Glutaredoxin-C13 from rice (Oryza sativa subsp. japonica) is the target here, and the sequence shown may be one domain of it. Glutaredoxins are small proteins that carry out thiol-disulfide chemistry.

Target sequence: MAEMVARLASERAVVVFTKSGCCMCTAVTTLLGELAVSAAVHELDREPLGKEMERELARRLYGSGGRGGPAVPAVFIGGSLVGSTSKVMAMHLKGELVPMLKNAGALWL

The binder is a minibinder of 63 residues.

Starting design: QLSKKELELKRLKRVAKIMLDAMTKQFEKALKNGEINEDFIKKHLKEIQMPKDFIIKQLKEIN

The predicted pose of the binder on its target:
């Protein structure tokens, strides 16, 4: 499972895992769109192994054996997991997100 | 030219609006499609907890 998630997460400079009916997934993809980022979006409810991917994403975001929070949105930049909604939004307001996107080749200009 | 605090507040205002608009659109879509029920309301109320806590936390940290 970890290898499947890693493969999908590396297909483009920015990859976002989402689910149908996830409003914070919409918020994150809206922010990326405002920054002119073309992200690959994978809806887990359309993936054959979506539940297994969801468990793997939760494990990566929050660790084993626990509650931690929602598995989506899960945002990968340059093949590396950045985090979910709070982390991405916090990075943006601190001025850290745009430089990370540029370093990964996700932003032009 | 904006200070660090002013830039962070400006970005927080935009992020907060994006998050709130996404929640509003989800609710409006459910109303339009006749999908409002007890399960939808429970899920919606649970989902707004994180954006609320995030915005409050960031306002405190900037100030």
């Amino acid at each position: 499972m970890a290898e499947m998630v890693a493969r999908l997460a590396s297909e483009r400079a920015v990859v976002v895992f989402t689910k149908s009916g996830c409003c914070m997934c919409t918020a994150v993809t809206t922010l990326l769109g405002e920054l002119a980022v073309s992200a690959a979006v994978h809806e887990l409810d359309r993936e054959p192994l979506g539940k297994e991917m969801e468990r793997e994403l939760a494990r990566r975001l929050y660790g084993s054996g626990g509650r931690g929070g929602p598995a989506v949105p899960a945002v990968f930049i340059g093949g590396s997991l950045v985090g979910s909604t709070s982390k991405v939004m916090a990075m943006h307001l601190k001025g850290e997100l745009v430089p990370m996107l540029k370093n990964a080749g996700a932003l032009w200009l | 030219q904006l200070s660090k605090k002013e830039l962070e507040l400006k970005r927080l205002k935009r992020v907060a609006k994006i998050m709130l608009d996404a929640m509003t659109k989800q609710f409006e879509k459910a109303l339009k499609n006749g999908e409002i029920n007890e399960d939808f309301i429970k899920k919606h109320l649970k989902e707004i907890q994180m954006p609320k806590d995030f915005i409050i936390k960031q306002l405190k940290e900037i100030n």

Every structure here is computed, not measured, and a shift in binding means only that a structure prediction model rates that variant's interface higher or lower.

How does the starting design sit? Two of its helices share the work. Along helix 1, the binder's L12, V15, I18, M19, A22 and M23 lay mostly greasy side chains against the target, from L93 at one end, past M89, A27, T30 and L31, to C23 and M24 at the other. Polar residues work among them: R11 packs on the target's H92 and L93 and hydrogen-bonds to the backbone of L93, R14 forms a salt bridge with the target's E34, and Q26 hydrogen-bonds to the backbone of G21. Helix 2 adds M50 and P51 near M24, F54 in a pocket of S86, M89, A90 and L93, and Q58 against L93. This design is the first template. Each variant is compared with the current template, and replaces it only if it is predicted to bind more tightly.

What if Q58, near the end of the binder's helix 2, becomes isoleucine, Q58I? The modelled interaction gets much weaker, so the template keeps Q58. The contacts don't show why: glutamine packs on the target's L93, while isoleucine packs on both L93 and A90. The swap does trade a polar side chain for a greasy one, but a greasy contact gained is clearly no guarantee of a better interface.

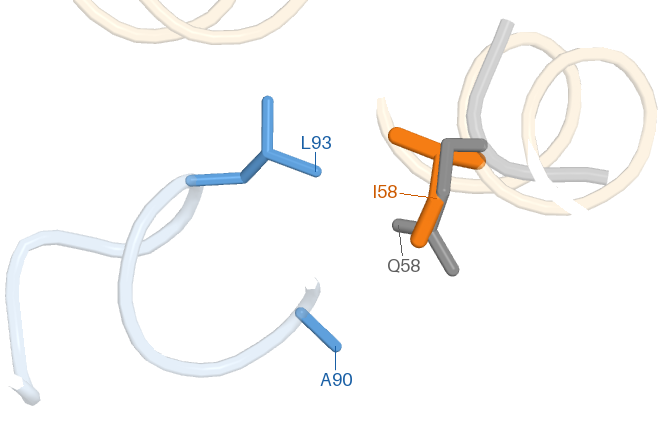
Close-up of Q58I, with the old side chain in gray, the new one in orange and the target's A90 and L93 in blue. The close-ups each come from a single predicted structure, whose polar contacts are dashed; the discussion ignores those that don't recur across predictions.

Now move to the early part of helix 1. What does E8D do, keeping the negative charge on a shorter side chain? It is predicted to bind more weakly, and E8 stays. Glutamate only grazes the target's L93 and K94, and aspartate has no lasting contact with either. The binder's R11 also loses its packing on H92 and L93. The shorter reach of aspartate may be part of the reason.

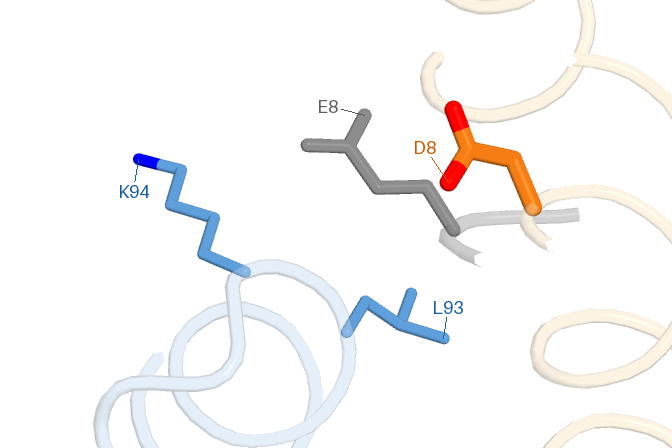
Close-up of E8D near the target's L93 and K94.

And if the same residue keeps its length but reverses its charge, as in E8K? The modelled interaction is essentially unchanged, so the template stands. Lysine packs on the target's L93, where glutamate makes only slight contact. Taken with E8D, this suggests that length matters more than negative charge at position 8.

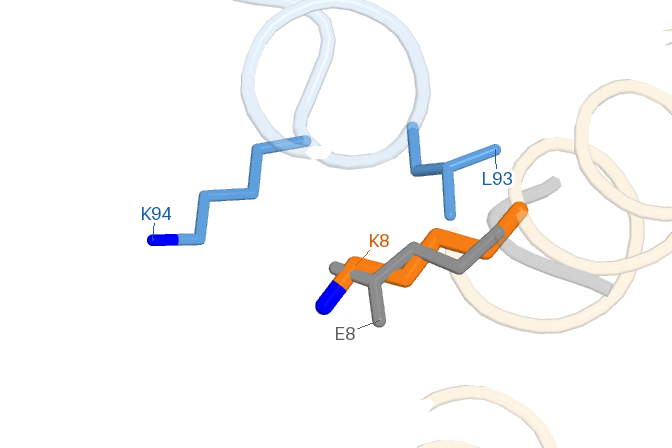
Close-up of E8K near the target's L93 and K94.

Next comes the aromatic residue in helix 2. Can F54 be replaced by a polar side chain, F54Q? This variant is predicted to bind more weakly, and F54 is kept. Phenylalanine packs on the target's S86, M89, A90 and L93; glutamine keeps only A90. Elsewhere the binder's R11 gains a hydrogen bond to the backbone of H92, yet the total still falls. A likely reason is that a polar side chain covers this largely greasy pocket poorly.

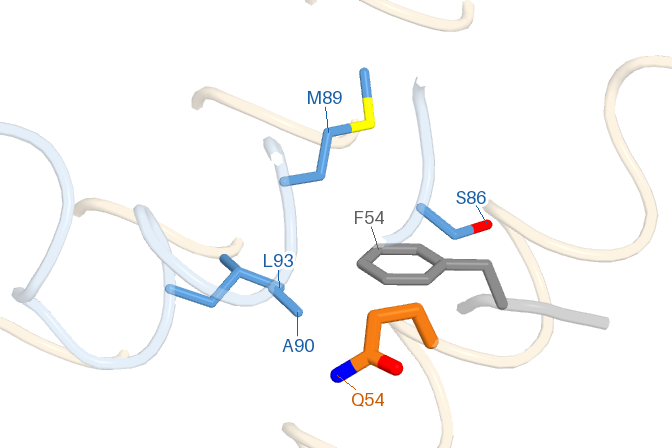
Close-up of F54Q against the target's S86, M89, A90 and L93.

What if two neighbors on helix 1 change together, R11K and V15A? The modelled interaction gets much weaker, and neither change is carried forward. In the template, R11 packs on the target's H92 and L93 and hydrogen-bonds to the backbone of L93, while V15 packs on M89. For the variant, the model can't settle on a reliable placement, so there are no new contacts to read. Lysine keeps the positive charge but not arginine's broad, flat end group, and alanine offers less greasy surface than valine. Either loss could matter, and the pair can't say which does.

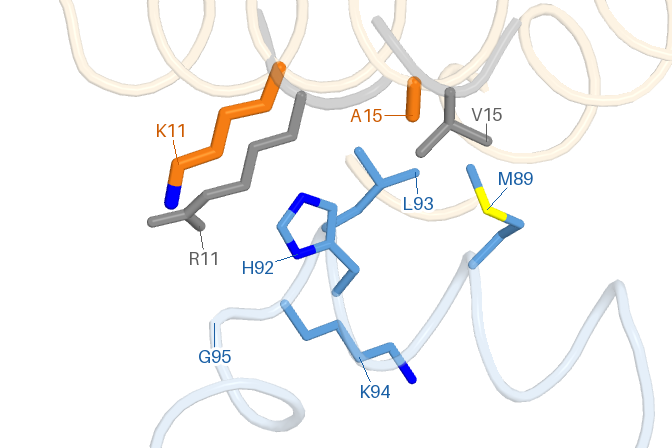
Close-up of R11K and V15A around the target's M89, H92, L93, K94 and G95.

Further along helix 1, what about I18N with M19V? Again the variant is predicted to bind far more weakly, and the template keeps I18 and M19. Isoleucine packs on the target's A27, T30 and L31, and methionine on M24 and M89. With both changed, the binder's position is no longer predicted with confidence. Putting polar asparagine where a greasy side chain was buried is a plausible cause, but the shorter valine came with it, so the blame can't be divided.

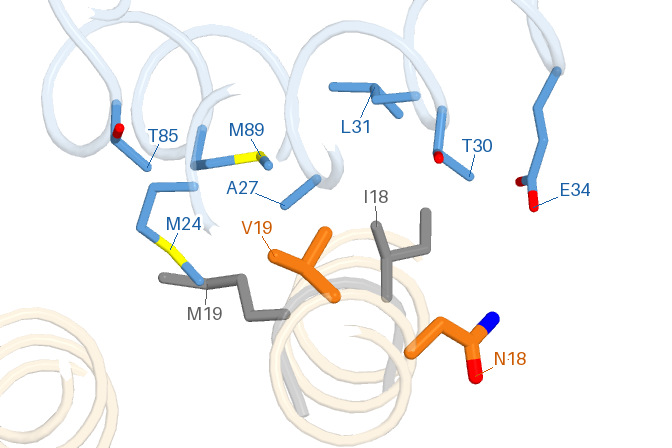
Close-up of I18N and M19V, laid onto the earlier design's pose, near the target's M24, A27, T30, L31, E34, T85 and M89.

Consider another pair on helix 1: K4R near its start and M23A toward its far end. This variant is predicted to bind more tightly, so both changes enter the template. Residue 4 has no lasting contact with the target as either lysine or arginine. M23 packs on the target's C23 and M24, whereas A23 makes only slight contact with C23. The gain therefore comes despite lost packing, and the contacts don't explain it. Nor can it be credited to one change alone.

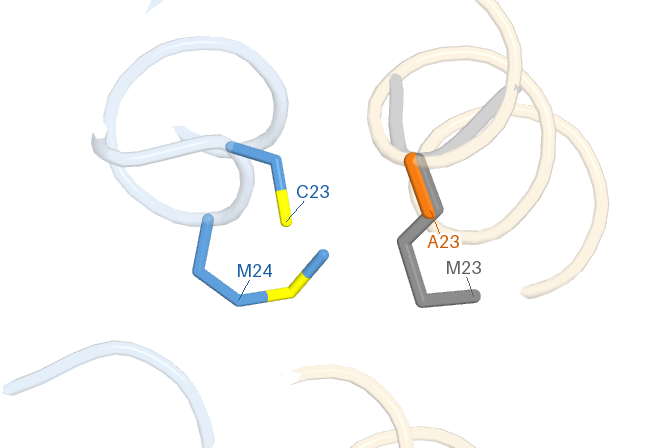
Close-up of M23A near the target's C23 and M24.

Back to position 54, now with a side chain that is greasy but not aromatic: what does F54L do? The modelled interaction gets much weaker, and phenylalanine stays. Leucine still packs on the target's M89, A90 and L93 but loses S86, while the binder's M50 shifts its packing from M24 to S86. Greasiness alone seems not to be enough here; the breadth of the aromatic ring probably counts too.

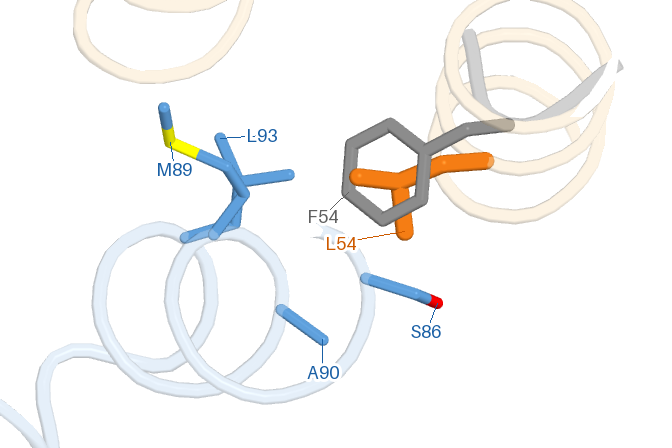
Close-up of F54L against the target's S86, M89, A90 and L93.

Can a residue that never touches the target matter? Try F40T, in the binder's helix 2. It is predicted to bind more tightly, and T40 joins R4 and A23 in the template. Neither phenylalanine nor threonine contacts the target at this position. The visible difference lies elsewhere: the binder's Q26 gains a hydrogen bond to the backbone of C23. Any influence of residue 40 must be indirect, and the contacts don't show how it works.

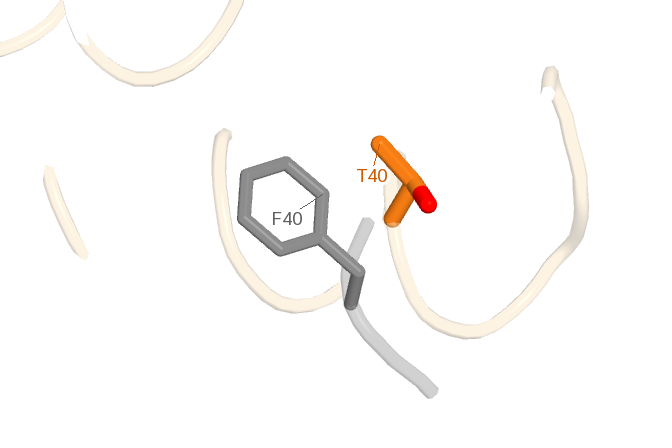
Close-up of F40T, where no target residue is near enough to be drawn.

What if M50, in helix 2, becomes a bulky aromatic residue, M50F? The prediction barely moves, and the template keeps methionine. Both side chains pack on the target's M24 and T85, though the neighboring P51 loses its contact with M24. Two large, greasy side chains appear to do much the same job here.

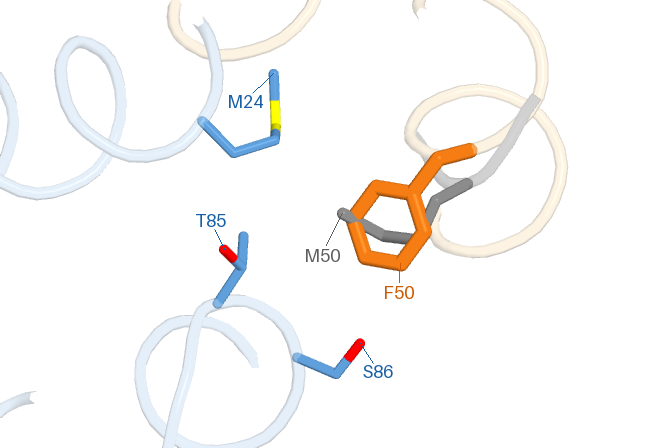
Close-up of M50F near the target's M24, T85 and S86.

On helix 1, what does trimming leucine to alanine do, L12A? The variant is predicted to bind more weakly, so L12 remains. Leucine packs on the target's L93; alanine scarcely reaches it. The binder's V15 also loses L93, M50 loses T85 and P51 loses M24, while R11 gains a hydrogen bond to the backbone of H92. The simplest reading is that alanine is too small to cover L93.

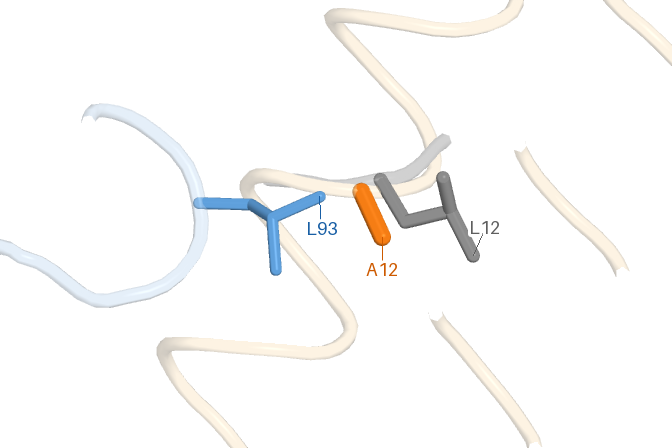
Close-up of L12A beside the target's L93.

Now one change on each helix, A22M and P51V: does more bulk help? The modelled interaction holds steady, and neither change is kept. M22 packs on the target's C23, T26 and A27 just as A22 does, and V51 still packs on M24. Around them, contacts are traded: E8 packs on L93 and K94 and E61 forms a salt bridge with K94, but Q26 loses its hydrogen bond to the backbone of G21, V15 loses L93 and M50 loses T85. Gains and losses may simply offset each other.

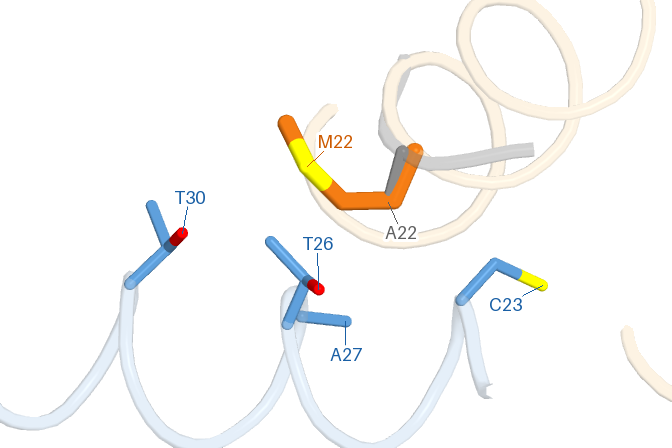
Close-up of A22M near the target's C23, T26, A27 and T30.

What about reversing a charge away from the interface, E28K, at the far end of helix 1? There is no real change in predicted binding, and E28 stays. Neither side chain has lasting contact with the target. The binder's Q26 does lose its hydrogen bonds to the backbones of G21 and C23, and A22 loses C23, so the contacts alone would suggest a drop that the prediction doesn't show.

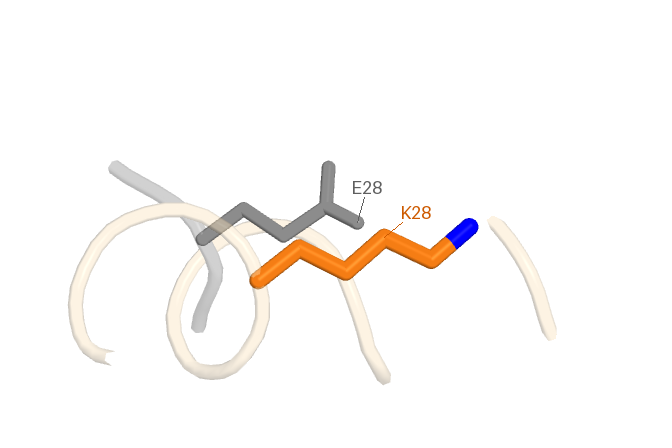
Close-up of E28K, where no target residue is near enough to be drawn.

And E47H, in helix 2? Predicted binding stays level, and the template keeps E47. Glutamate packs on the target's C23, and so does histidine. This contact seems not to depend on a negative charge.

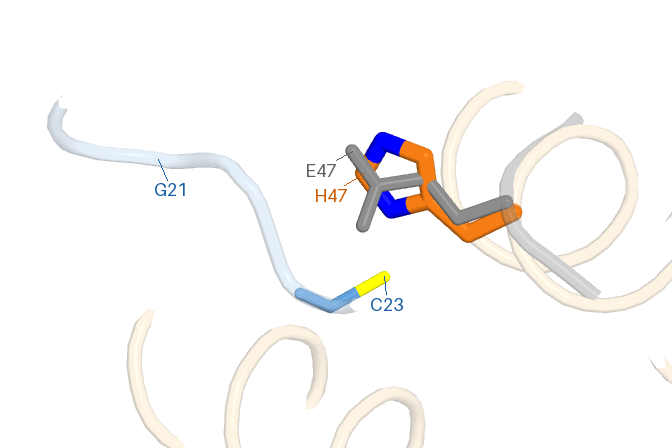
Close-up of E47H near the target's G21 and C23.

Suppose position 54 takes a short polar side chain while position 4 changes too: R4Q with F54N. The modelled interaction becomes much weaker, and the template keeps R4 and F54. Q4 lightly touches the target's K94, but N54 only grazes S86 and A90, losing M89 and L93. Q26 also loses both its backbone hydrogen bonds. Asparagine is probably too small and polar to fill the pocket, though R4Q may contribute.

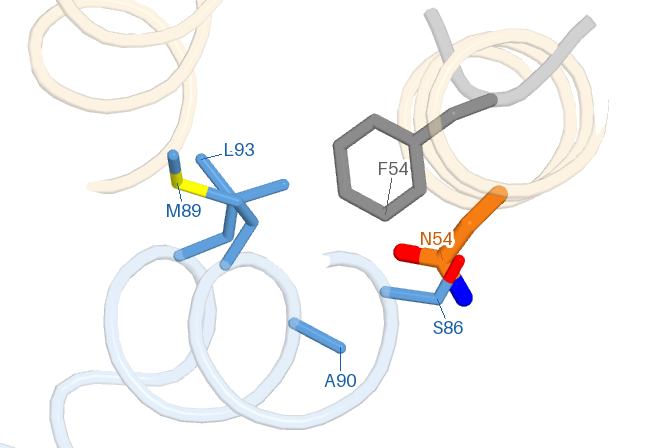
Close-up of F54N against the target's S86, M89, A90 and L93.

What if the ring at 54 stays but gains a hydroxyl, F54Y, alongside R14N on helix 1? This variant is predicted to bind more weakly, and neither change is adopted. Y54 hydrogen-bonds to the backbones of the target's S86 and A90 and packs on S86 and M89, but no longer packs on L93. N14 replaces the salt bridge to E34 with a hydrogen bond. Losing a charge pair could cost binding, as could the altered packing; the two can't be separated.

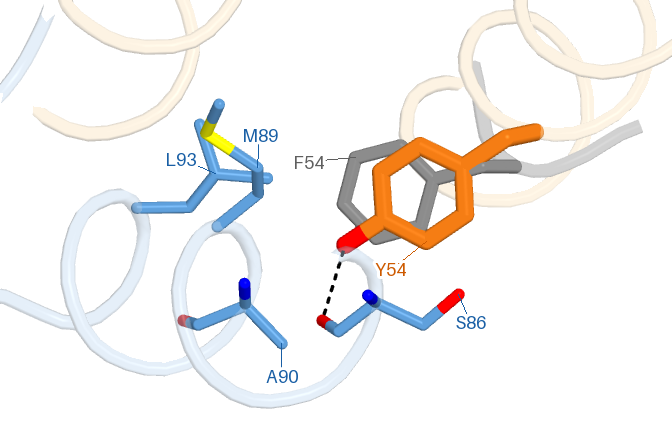
Close-up of F54Y against the target's S86, M89, A90 and L93.

The best design overall is thus the starting sequence with K4R, M23A and F40T, predicted to bind more tightly than the start.

Final design: QLSRKELELKRLKRVAKIMLDAATKQFEKALKNGEINEDTIKKHLKEIQMPKDFIIKQLKEIN

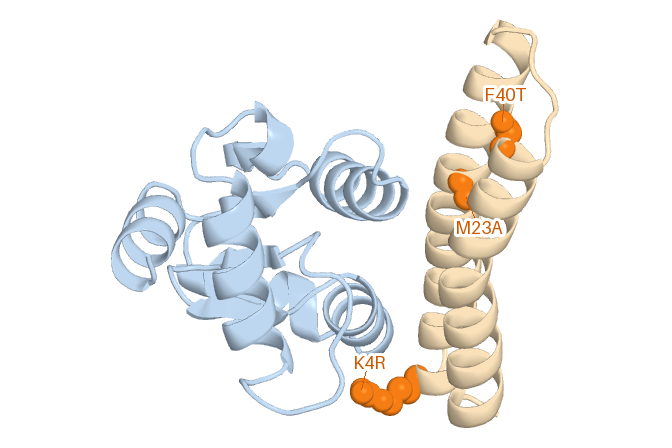
The whole final complex, with the target in pale blue, the binder in pale orange and the side chains that differ from the start as orange spheres.

What does this target want from a binder? The predictions favor a broad greasy face with a few well-placed polar contacts. The clearest position is 54, facing S86, M89, A90 and L93: phenylalanine outranks glutamine and leucine, and also asparagine and tyrosine, though those two were each tested with a second change. On helix 1, a side chain of leucine's size is favored at 12 to cover L93. Keeping R11 with V15, and I18 with M19, is also favored, although each pair was only changed together. R14's salt bridge with E34 looks worth keeping, with the same caution.

Other positions are more forgiving. Position 50 accepts methionine or phenylalanine, 47 accepts glutamate or histidine, and 8 accepts glutamate or lysine but not the shorter aspartate. Avoid isoleucine at 58, shrinking or adding polarity to the greasy core, and assuming that more contact always helps: M23A arrives with a gain while giving up packing, and F40T improves the prediction without touching the target at all.